Fitting a nanobody to thioredoxin reductase

The surface this nanobody covers on its target, a Bacillaceae sequence annotated as thioredoxin reductase (NADPH), is formed by the start of the chain, the end of a helix with the loop that follows, and a patch near the C-terminus. The structures here are computed rather than measured, so read every change in binding as a prediction.

Target sequence: MIENIVTVYISDNCAYCDKLIKTLNNWGIVFEQRNVSLNRDYMKELQEVGIYGTPVTYIRSTGQYILGLQINVMKKALAIE

Starting binder: EVQLVESGGGLVQAGGFLRLSCELRGSTLNNHAMAWFRQAPGKEREFVAGMANNLYYAEFVKGRFTISRDNAKSTVYLQMSSLKPEDTAIYFCARMKRRFRIYNEEYYDYWGRGTQVTVSS

Structure prediction before any mutation:
């Protein structure tokens, strides 16, 4: 079974989501995308942890959810220099 | 049983072209991150090119190589051009199981036996 370490929650028509994806790609991070505009269950997943917006970076190894494009937080959480 | 089988290596003169193939047997390519690594004699194995949510290339590639896939044939390709003697190595195909860092070989759980590329000056 394929194990995704990083999951990114995005929505349609979201410029900040596009920037997040580009940033992760530049860092060489492989991730699963979950589009909340296409599947209501994805938004419910976020709401269960108290998050009501996108983009969100979820890191399975630490259980951490990061709302928005928080570069320094993301670098620390993903162990990027 | 999942198996990766590389082919297409050989002897070529500097400036030449080769296309490497990597057939995935026992599974499909769907949603797998795939990569090519290489190992020259006396050196550590290093990342060459990868395919996942994006296309990734090592800095030394400089546009000379292109990674691609054919899902119907369960095959990944490395199109190599402008080959240099420094490109001489065994080229390995690899598949990620833990999808995380495309450049880091520790996240790849299946490896082919490799195919030799030799570039003469």
């Amino acid at each position: 079974m394929i194990e995704n370490i990083v999951t990114v929650y995005i929505s349609d028509n979201c410029a900040y989501c596009d920037k997040l994806i580009k940033t992760l790609n530049n860092w060489g991070i492989v991730f699963e995308q979950r589009n909340v505009s296409l599947n209501r269950d994805y938004m419910k997943e976020l709401q269960e942890v108290g998050i009501y917006g996108t983009p969100v970076t979820y890191i399975r190894s630490t259980g951490q959810y990061i709302l928005g494009l928080q570069i320094n937080v993301m670098k620390k959480a993903l162990a990027i220099e | 049983e999942v198996q990766l089988v590389e082919s297409g290596g050989g002897l070529v003169q500097a400036g030449g072209f080769l296309r490497l193939s990597c057939e995935l047997r026992g599974s499909t390519l769907n949603n797998h991150a795939m990569a090519w690594f290489r190992q020259a004699p006396g050196k550590e194995r290093e990342f060459v090119a990868g395919m996942a949510n994006n296309l990734y290339y090592a800095e030394f590639v400089k546009g000379r190589f292109t990674i691609s896939r054919d899902n119907a044939k369960s095959t990944v390709y490395l199109q190599m051009s402008s080959l240099k003697p420094e490109d001489t190595a065994i080229y390995f195909c690899a598949r990620m199981k833990r999808r995380f860092r495309i450049y880091n070989e520790e996240y790849y759980d299946y490896w082919g036996r490799g195919t030799q590329v030799t570039v003469s000056s």

Residues are numbered sequentially along each chain, without an antibody scheme. Initially, the binder's CDR3 loop forms backbone hydrogen bonds with target Glu3, Ile5, Gly28 and Val30, while CDR2 lies against target Asn25. Each mutant of the binder is compared with its parent, the best design so far.

Do R98V and Y103S disrupt association with the target? No, they are predicted to promote it. In CDR3, position 98 trades a salt bridge with target Glu3 for nonpolar contact with target Ile5, and position 103 lets go of target Gly28. Binder Tyr56 also settles against target Ile29 and Val30. The added packing may outweigh the losses, though neither swap is isolated. This mutant becomes the parent.

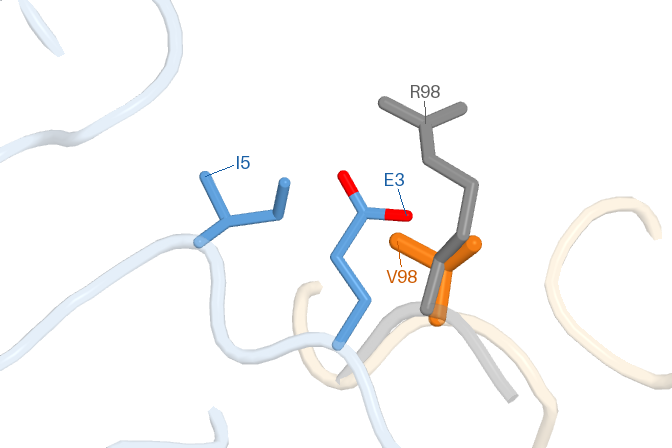
R98V is shown near target Glu3 and Ile5, with the old side chain gray, the new one orange and target residues blue. Only one of the repeated predictions is pictured each time, with dashes for its possible hydrogen bonds; the text follows the consensus of the predictions, so the two can differ.

Is a mutant with Y56S, M96I, R99Y and I102W expected to keep, gain or lose binding? It is expected to lose binding. The three CDR3 replacements keep their partners, but in CDR2, Ser56 only grazes target Asn25, where tyrosine hydrogen-bonded and also covered target Gly28 through Val30. Losing that ring is a plausible cause.

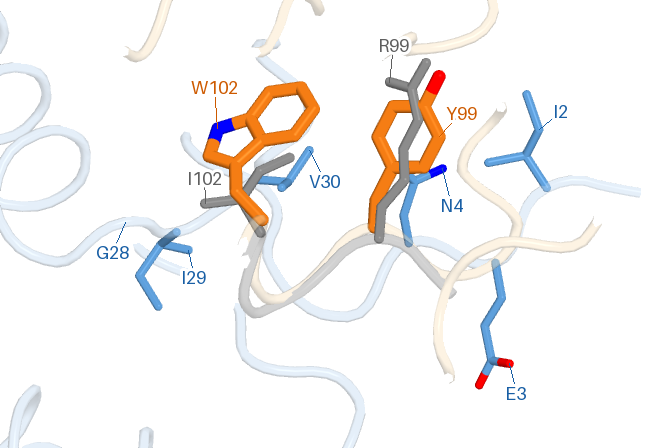
R99Y and I102W are shown with target Ile2 to Asn4 and Gly28 to Val30.

If the binder carried N53Q, N54H, V98H and R101L, would binding get stronger? No, it is predicted to weaken greatly. In the parent, Asn53 and Asn54 hydrogen-bond to target Phe31 and Asn25, respectively, and Arg101 to the backbone of target Leu78 and Ala79. Leucine's side chain cannot make such bonds, but the mutant has no reliable placement, so its contacts are unknown.

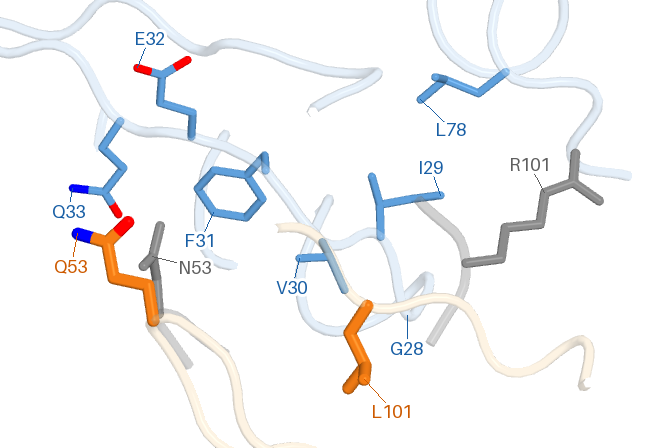
R101L and N53Q are overlaid on the parent's pose near target Gly28 to Gln33 and Leu78.

What do K97Y, V98P, R99T and R101L do to binding strength? Predicted strength falls sharply, and the binder's position becomes uncertain. These swaps fall in the CDR3 stretch that pairs with the backbone of target Glu3 and Ile5. Proline might distort that pairing, though the other swaps could share the blame.

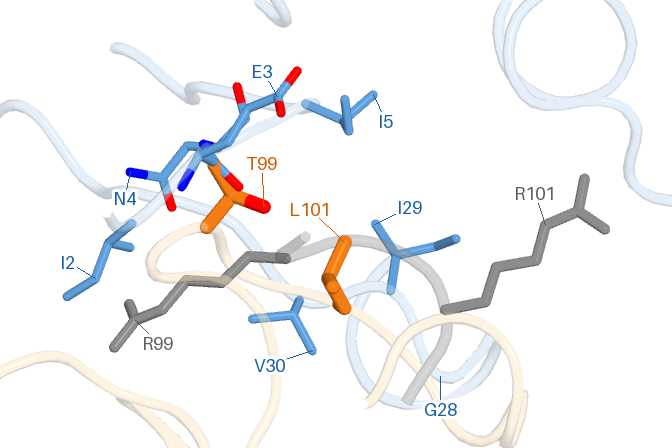
R99T and R101L are overlaid on the parent's pose near target Ile2 to Ile5 and Gly28 to Val30.

Would you call Y56W with F100M beneficial, detrimental or neutral? The pair is predicted to be strongly detrimental, with no dependable bound arrangement. The parent's Phe100 nestles among target Ile5, Val6, Ile29 and Leu78. Flexible methionine may fill that hydrophobic patch less well, while tryptophan may be too bulky for the site of binder Tyr56.

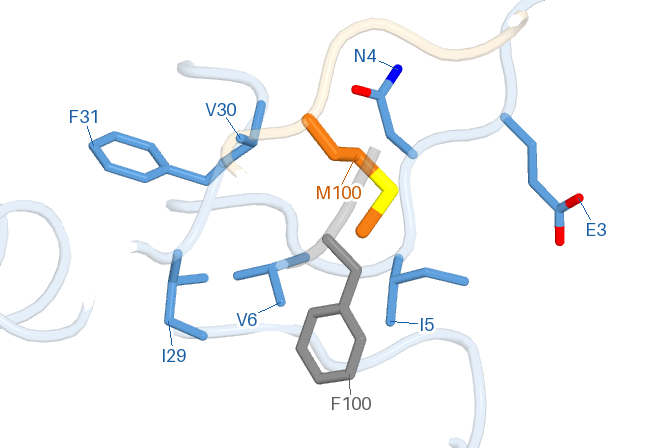
F100M is overlaid on the parent's pose near target Glu3 to Val6 and Ile29 to Phe31.

Does a mutant with N54S and R99I bind more poorly than the parent? Yes, modelled binding is weaker. Binder Ile99 preserves the backbone pairing and adds packing against target Glu3, but the shorter Ser54 loses its hydrogen bond to target Asn25. Binder Asn53 picks up a bond to that same residue, so the contacts do not clearly explain the decline.

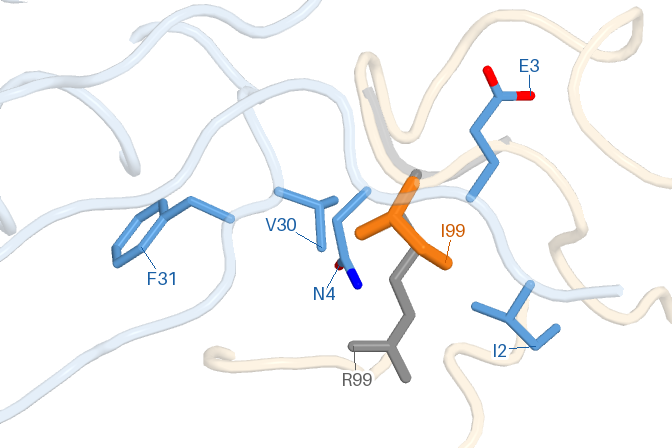
R99I is shown with target Ile2 to Asn4, Val30 and Phe31.

Do H32M and R99L disrupt the association? No, computed association improves. Binder Leu99 lies against target Ile2, Glu3, Asn4 and Val30, and binder Lys97 regains a backbone bond to target Glu3, while position 32 in CDR1 leaves target Ile2. Isoleucine made the same contacts at 99, so either leucine's shape or the accompanying swaps may account for the difference. Both swaps carry forward.

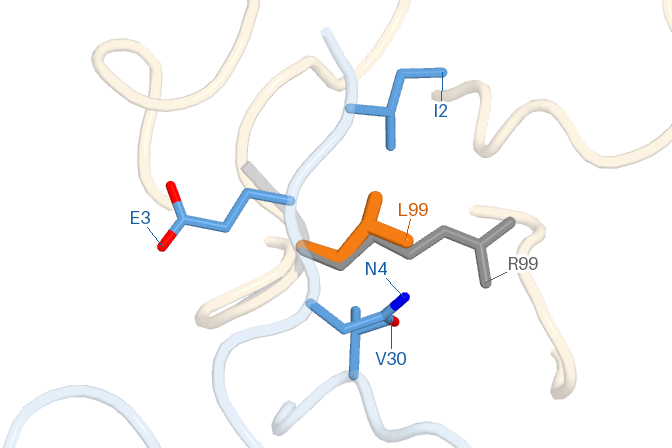
R99L is shown with target Ile2 to Asn4 and Val30.

Should V98R, L99R, F100L and R101I keep, gain or lose binding? A large loss is expected. The swaps put charges where the parent has nonpolar side chains against target Ile2 and Ile5, and remove the binder's Phe100 ring and the hydrogen-bonding group of Arg101. Without a trustworthy model of the complex, the cause stays open.

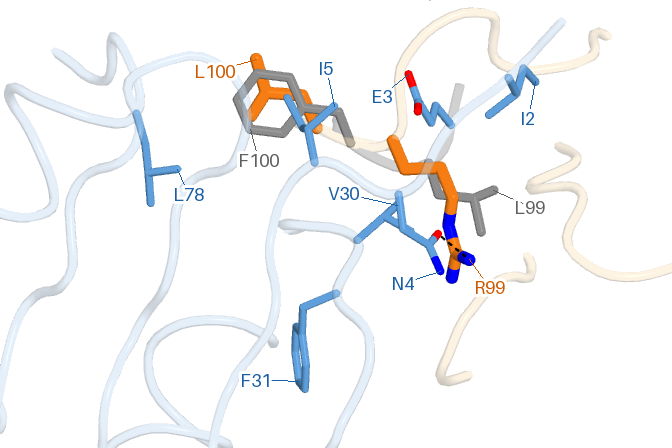
L99R and F100L are shown with target Ile2 to Ile5, Val30, Phe31 and Leu78.

Would A52K, Y56G, L99P and F100L make binding stronger? No, predicted binding is far weaker, and the mutant cannot be placed with confidence. Lysine may crowd target Val30, which the binder's small Ala52 touches. Proline at 99 also lacks the amide hydrogen used in backbone pairing, and two aromatic rings disappear.

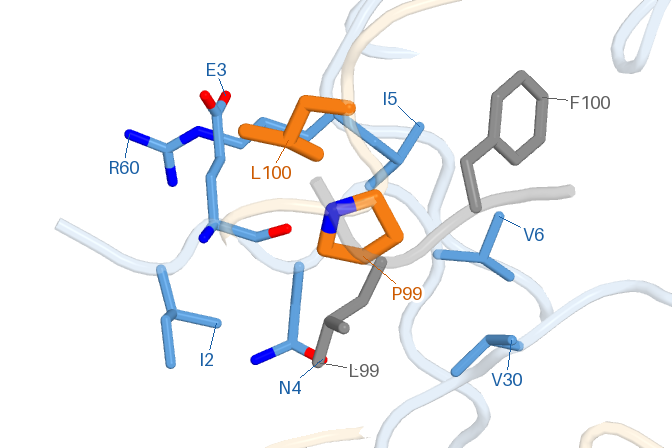
F100L and L99P are overlaid on the parent's pose near target Ile2 to Val6, Val30 and Arg60.

How do N54D, Y56H, V98R and L99F affect binding strength? Computed strength drops steeply. Binder Asp54 and His56 still touch target Asn25 but no longer hydrogen-bond to it, and His56 misses the following target loop. Binder Phe99 loses packing with target Glu3 and Asn4. The restored salt bridge from Arg98 to target Glu3 apparently cannot compensate.

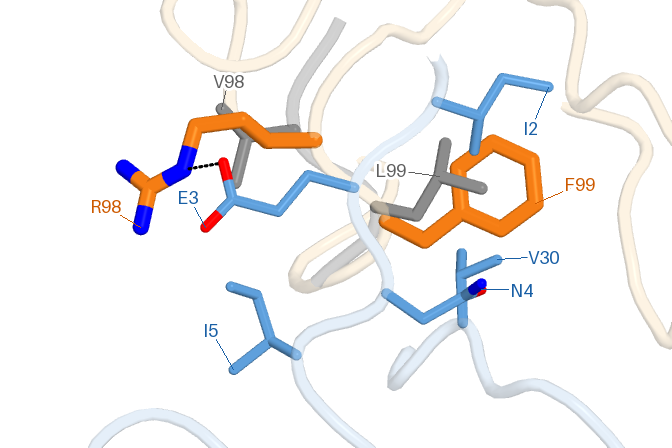
L99F and V98R are shown with target Ile2 to Ile5 and Val30.

Is N30G with S103Y beneficial, detrimental or neutral? The prediction is roughly neutral, so the parent stays. Binder position 30 has no lasting contact either way. Binder Tyr103 hydrogen-bonds to the backbone of target Asn26 and rests on target Trp27 and Gly28, but binder Lys97 and Leu99 lose backbone bonds to target Glu3. These changes may cancel.

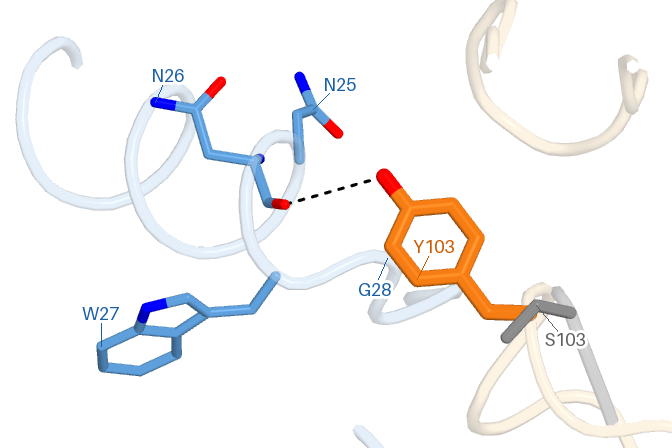
S103Y is shown with target Asn25 to Gly28.

Do Y56S and F100Y disrupt the association? Yes, the predicted disruption is severe. Binder Tyr100 keeps phenylalanine's contacts and adds a hydrogen bond to the backbone of target Leu78, while Ser56 again gives up most of its grip. A hydroxyl could be costly in the hydrophobic patch, but its effect cannot be separated from losing Tyr56.

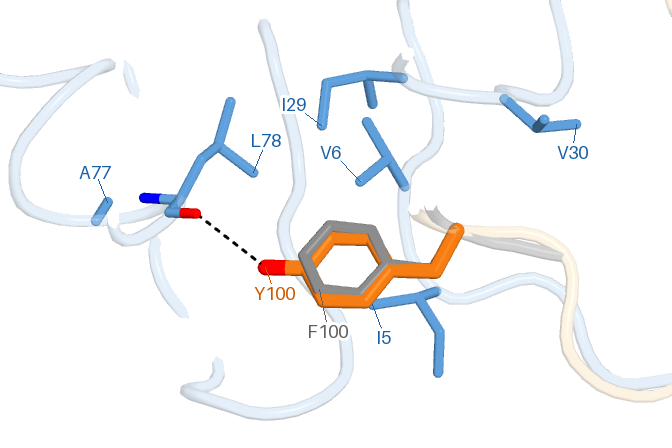
F100Y is shown with target Ile5, Val6, Ile29, Val30, Ala77 and Leu78.

Is a mutant with M32H, S103Y, N104D and E106A likely to keep, gain or lose binding? It is predicted to gain, and becomes the parent. Binder Tyr103 again engages target Asn26 through Gly28, this time without loss of the bonds to target Glu3. Binder His32 merely brushes target Ile2, and Asp104 and Ala106 in CDR3 make no consistent contact. They might influence loop shape, but the contacts do not settle which swap helps.

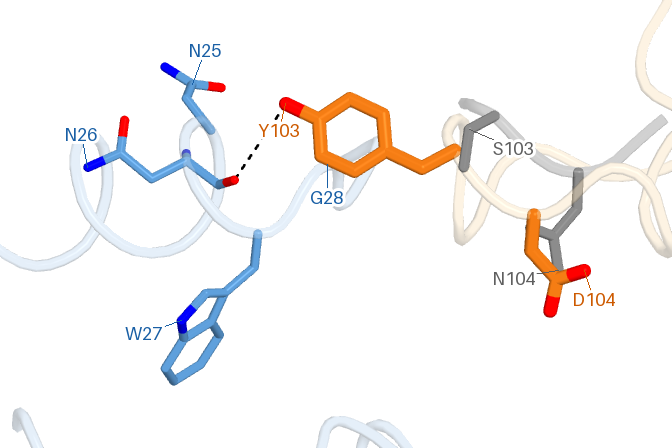
S103Y and N104D are shown with target Asn25 to Gly28.

If the binder carried H32K, V98R, L99R and R101L, would it bind more tightly? No, modelled binding is much weaker. Binder Arg98 scarcely reaches target Ile5, and Leu101 exchanges a hydrogen bond to the backbone of target Ala79 for contact with target Ile29. These losses may outweigh a new bond from Arg99 to target Asn4.

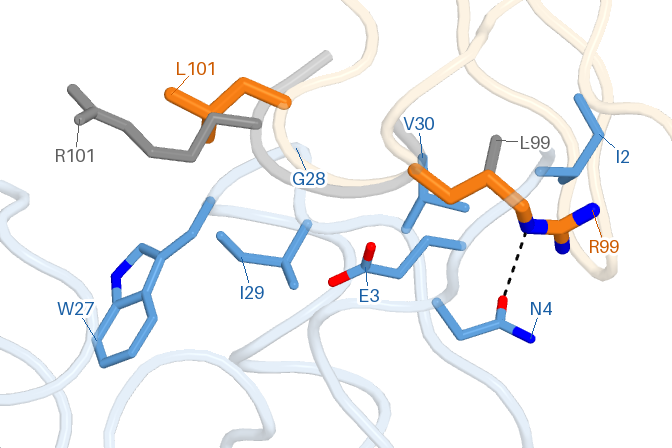
L99R and R101L are shown with target Ile2 to Asn4 and Trp27 to Val30.

What is the impact of L99M and F100L on binding strength? It is predicted to decrease. Binder Met99 loses the backbone pairing with target Glu3 and Ile5, while Leu100 touches target Ile29 but no longer Val6 or Leu78. Both changes suggest a less securely seated CDR3.

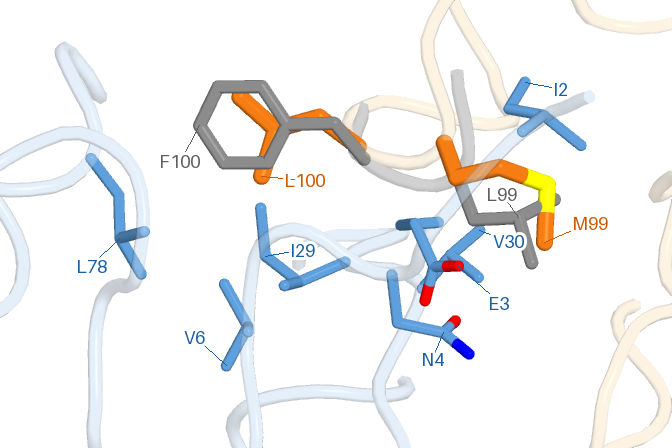
L99M and F100L are shown with target Ile2 to Asn4, Val6, Ile29, Val30 and Leu78.

Which describes Y56H with V98R: beneficial, detrimental or neutral? The prediction is strongly detrimental. Binder His56 loses tyrosine's hydrogen bonds to target Asn25 and the Ile29 backbone, perhaps because it is shorter. Binder Arg98 still touches target Ile5 but gains no salt bridge in return for its charge.

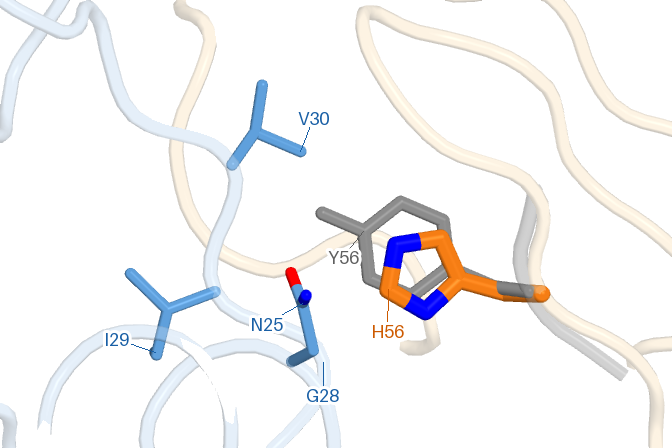
Y56H is shown with target Asn25 and Gly28 to Val30.

The best design overall is the parent created by M32H, S103Y, N104D and E106A. Because His32 and Tyr103 are restored, it differs from the start only by R98V, R99L, N104D and E106A. Its interface is modelled with confidence, and its predicted binding is far better than the starting binder's.

Final binder: EVQLVESGGGLVQAGGFLRLSCELRGSTLNNHAMAWFRQAPGKEREFVAGMANNLYYAEFVKGRFTISRDNAKSTVYLQMSSLKPEDTAIYFCARMKVLFRIYDEAYYDYWGRGTQVTVSS

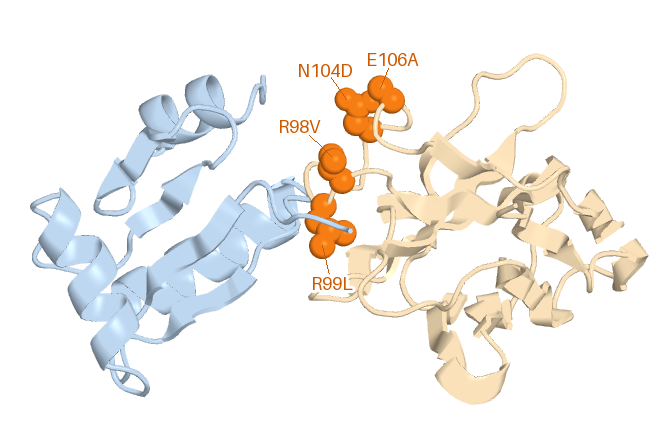
The whole final complex is shown with the target pale blue, the binder pale orange and side chains that differ from the start as orange spheres.

Against this target, the predictions favor a CDR3 whose backbone pairs with the target at binder positions 99, 100 and 102. They favor compact, nonpolar valine at 98 against target Ile5, leucine at 99 between target Ile2 and Val30, and phenylalanine at 100 among target Ile5, Val6 and Leu78. Beside these, binder Arg101 and Tyr103 hydrogen-bond to the target backbone and Ile102 covers target Gly28 and Val30. In CDR2, they favor Asn54 and Tyr56 as hydrogen-bonding partners for target Asn25.

Since swaps always come in groups, these preferences are inferences. Still, every mutant replacing binder Asn54, Tyr56, Phe100 or Arg101 is predicted to bind worse, as is every one returning arginine to 98 or placing proline at 98 or 99, so those are the changes to avoid.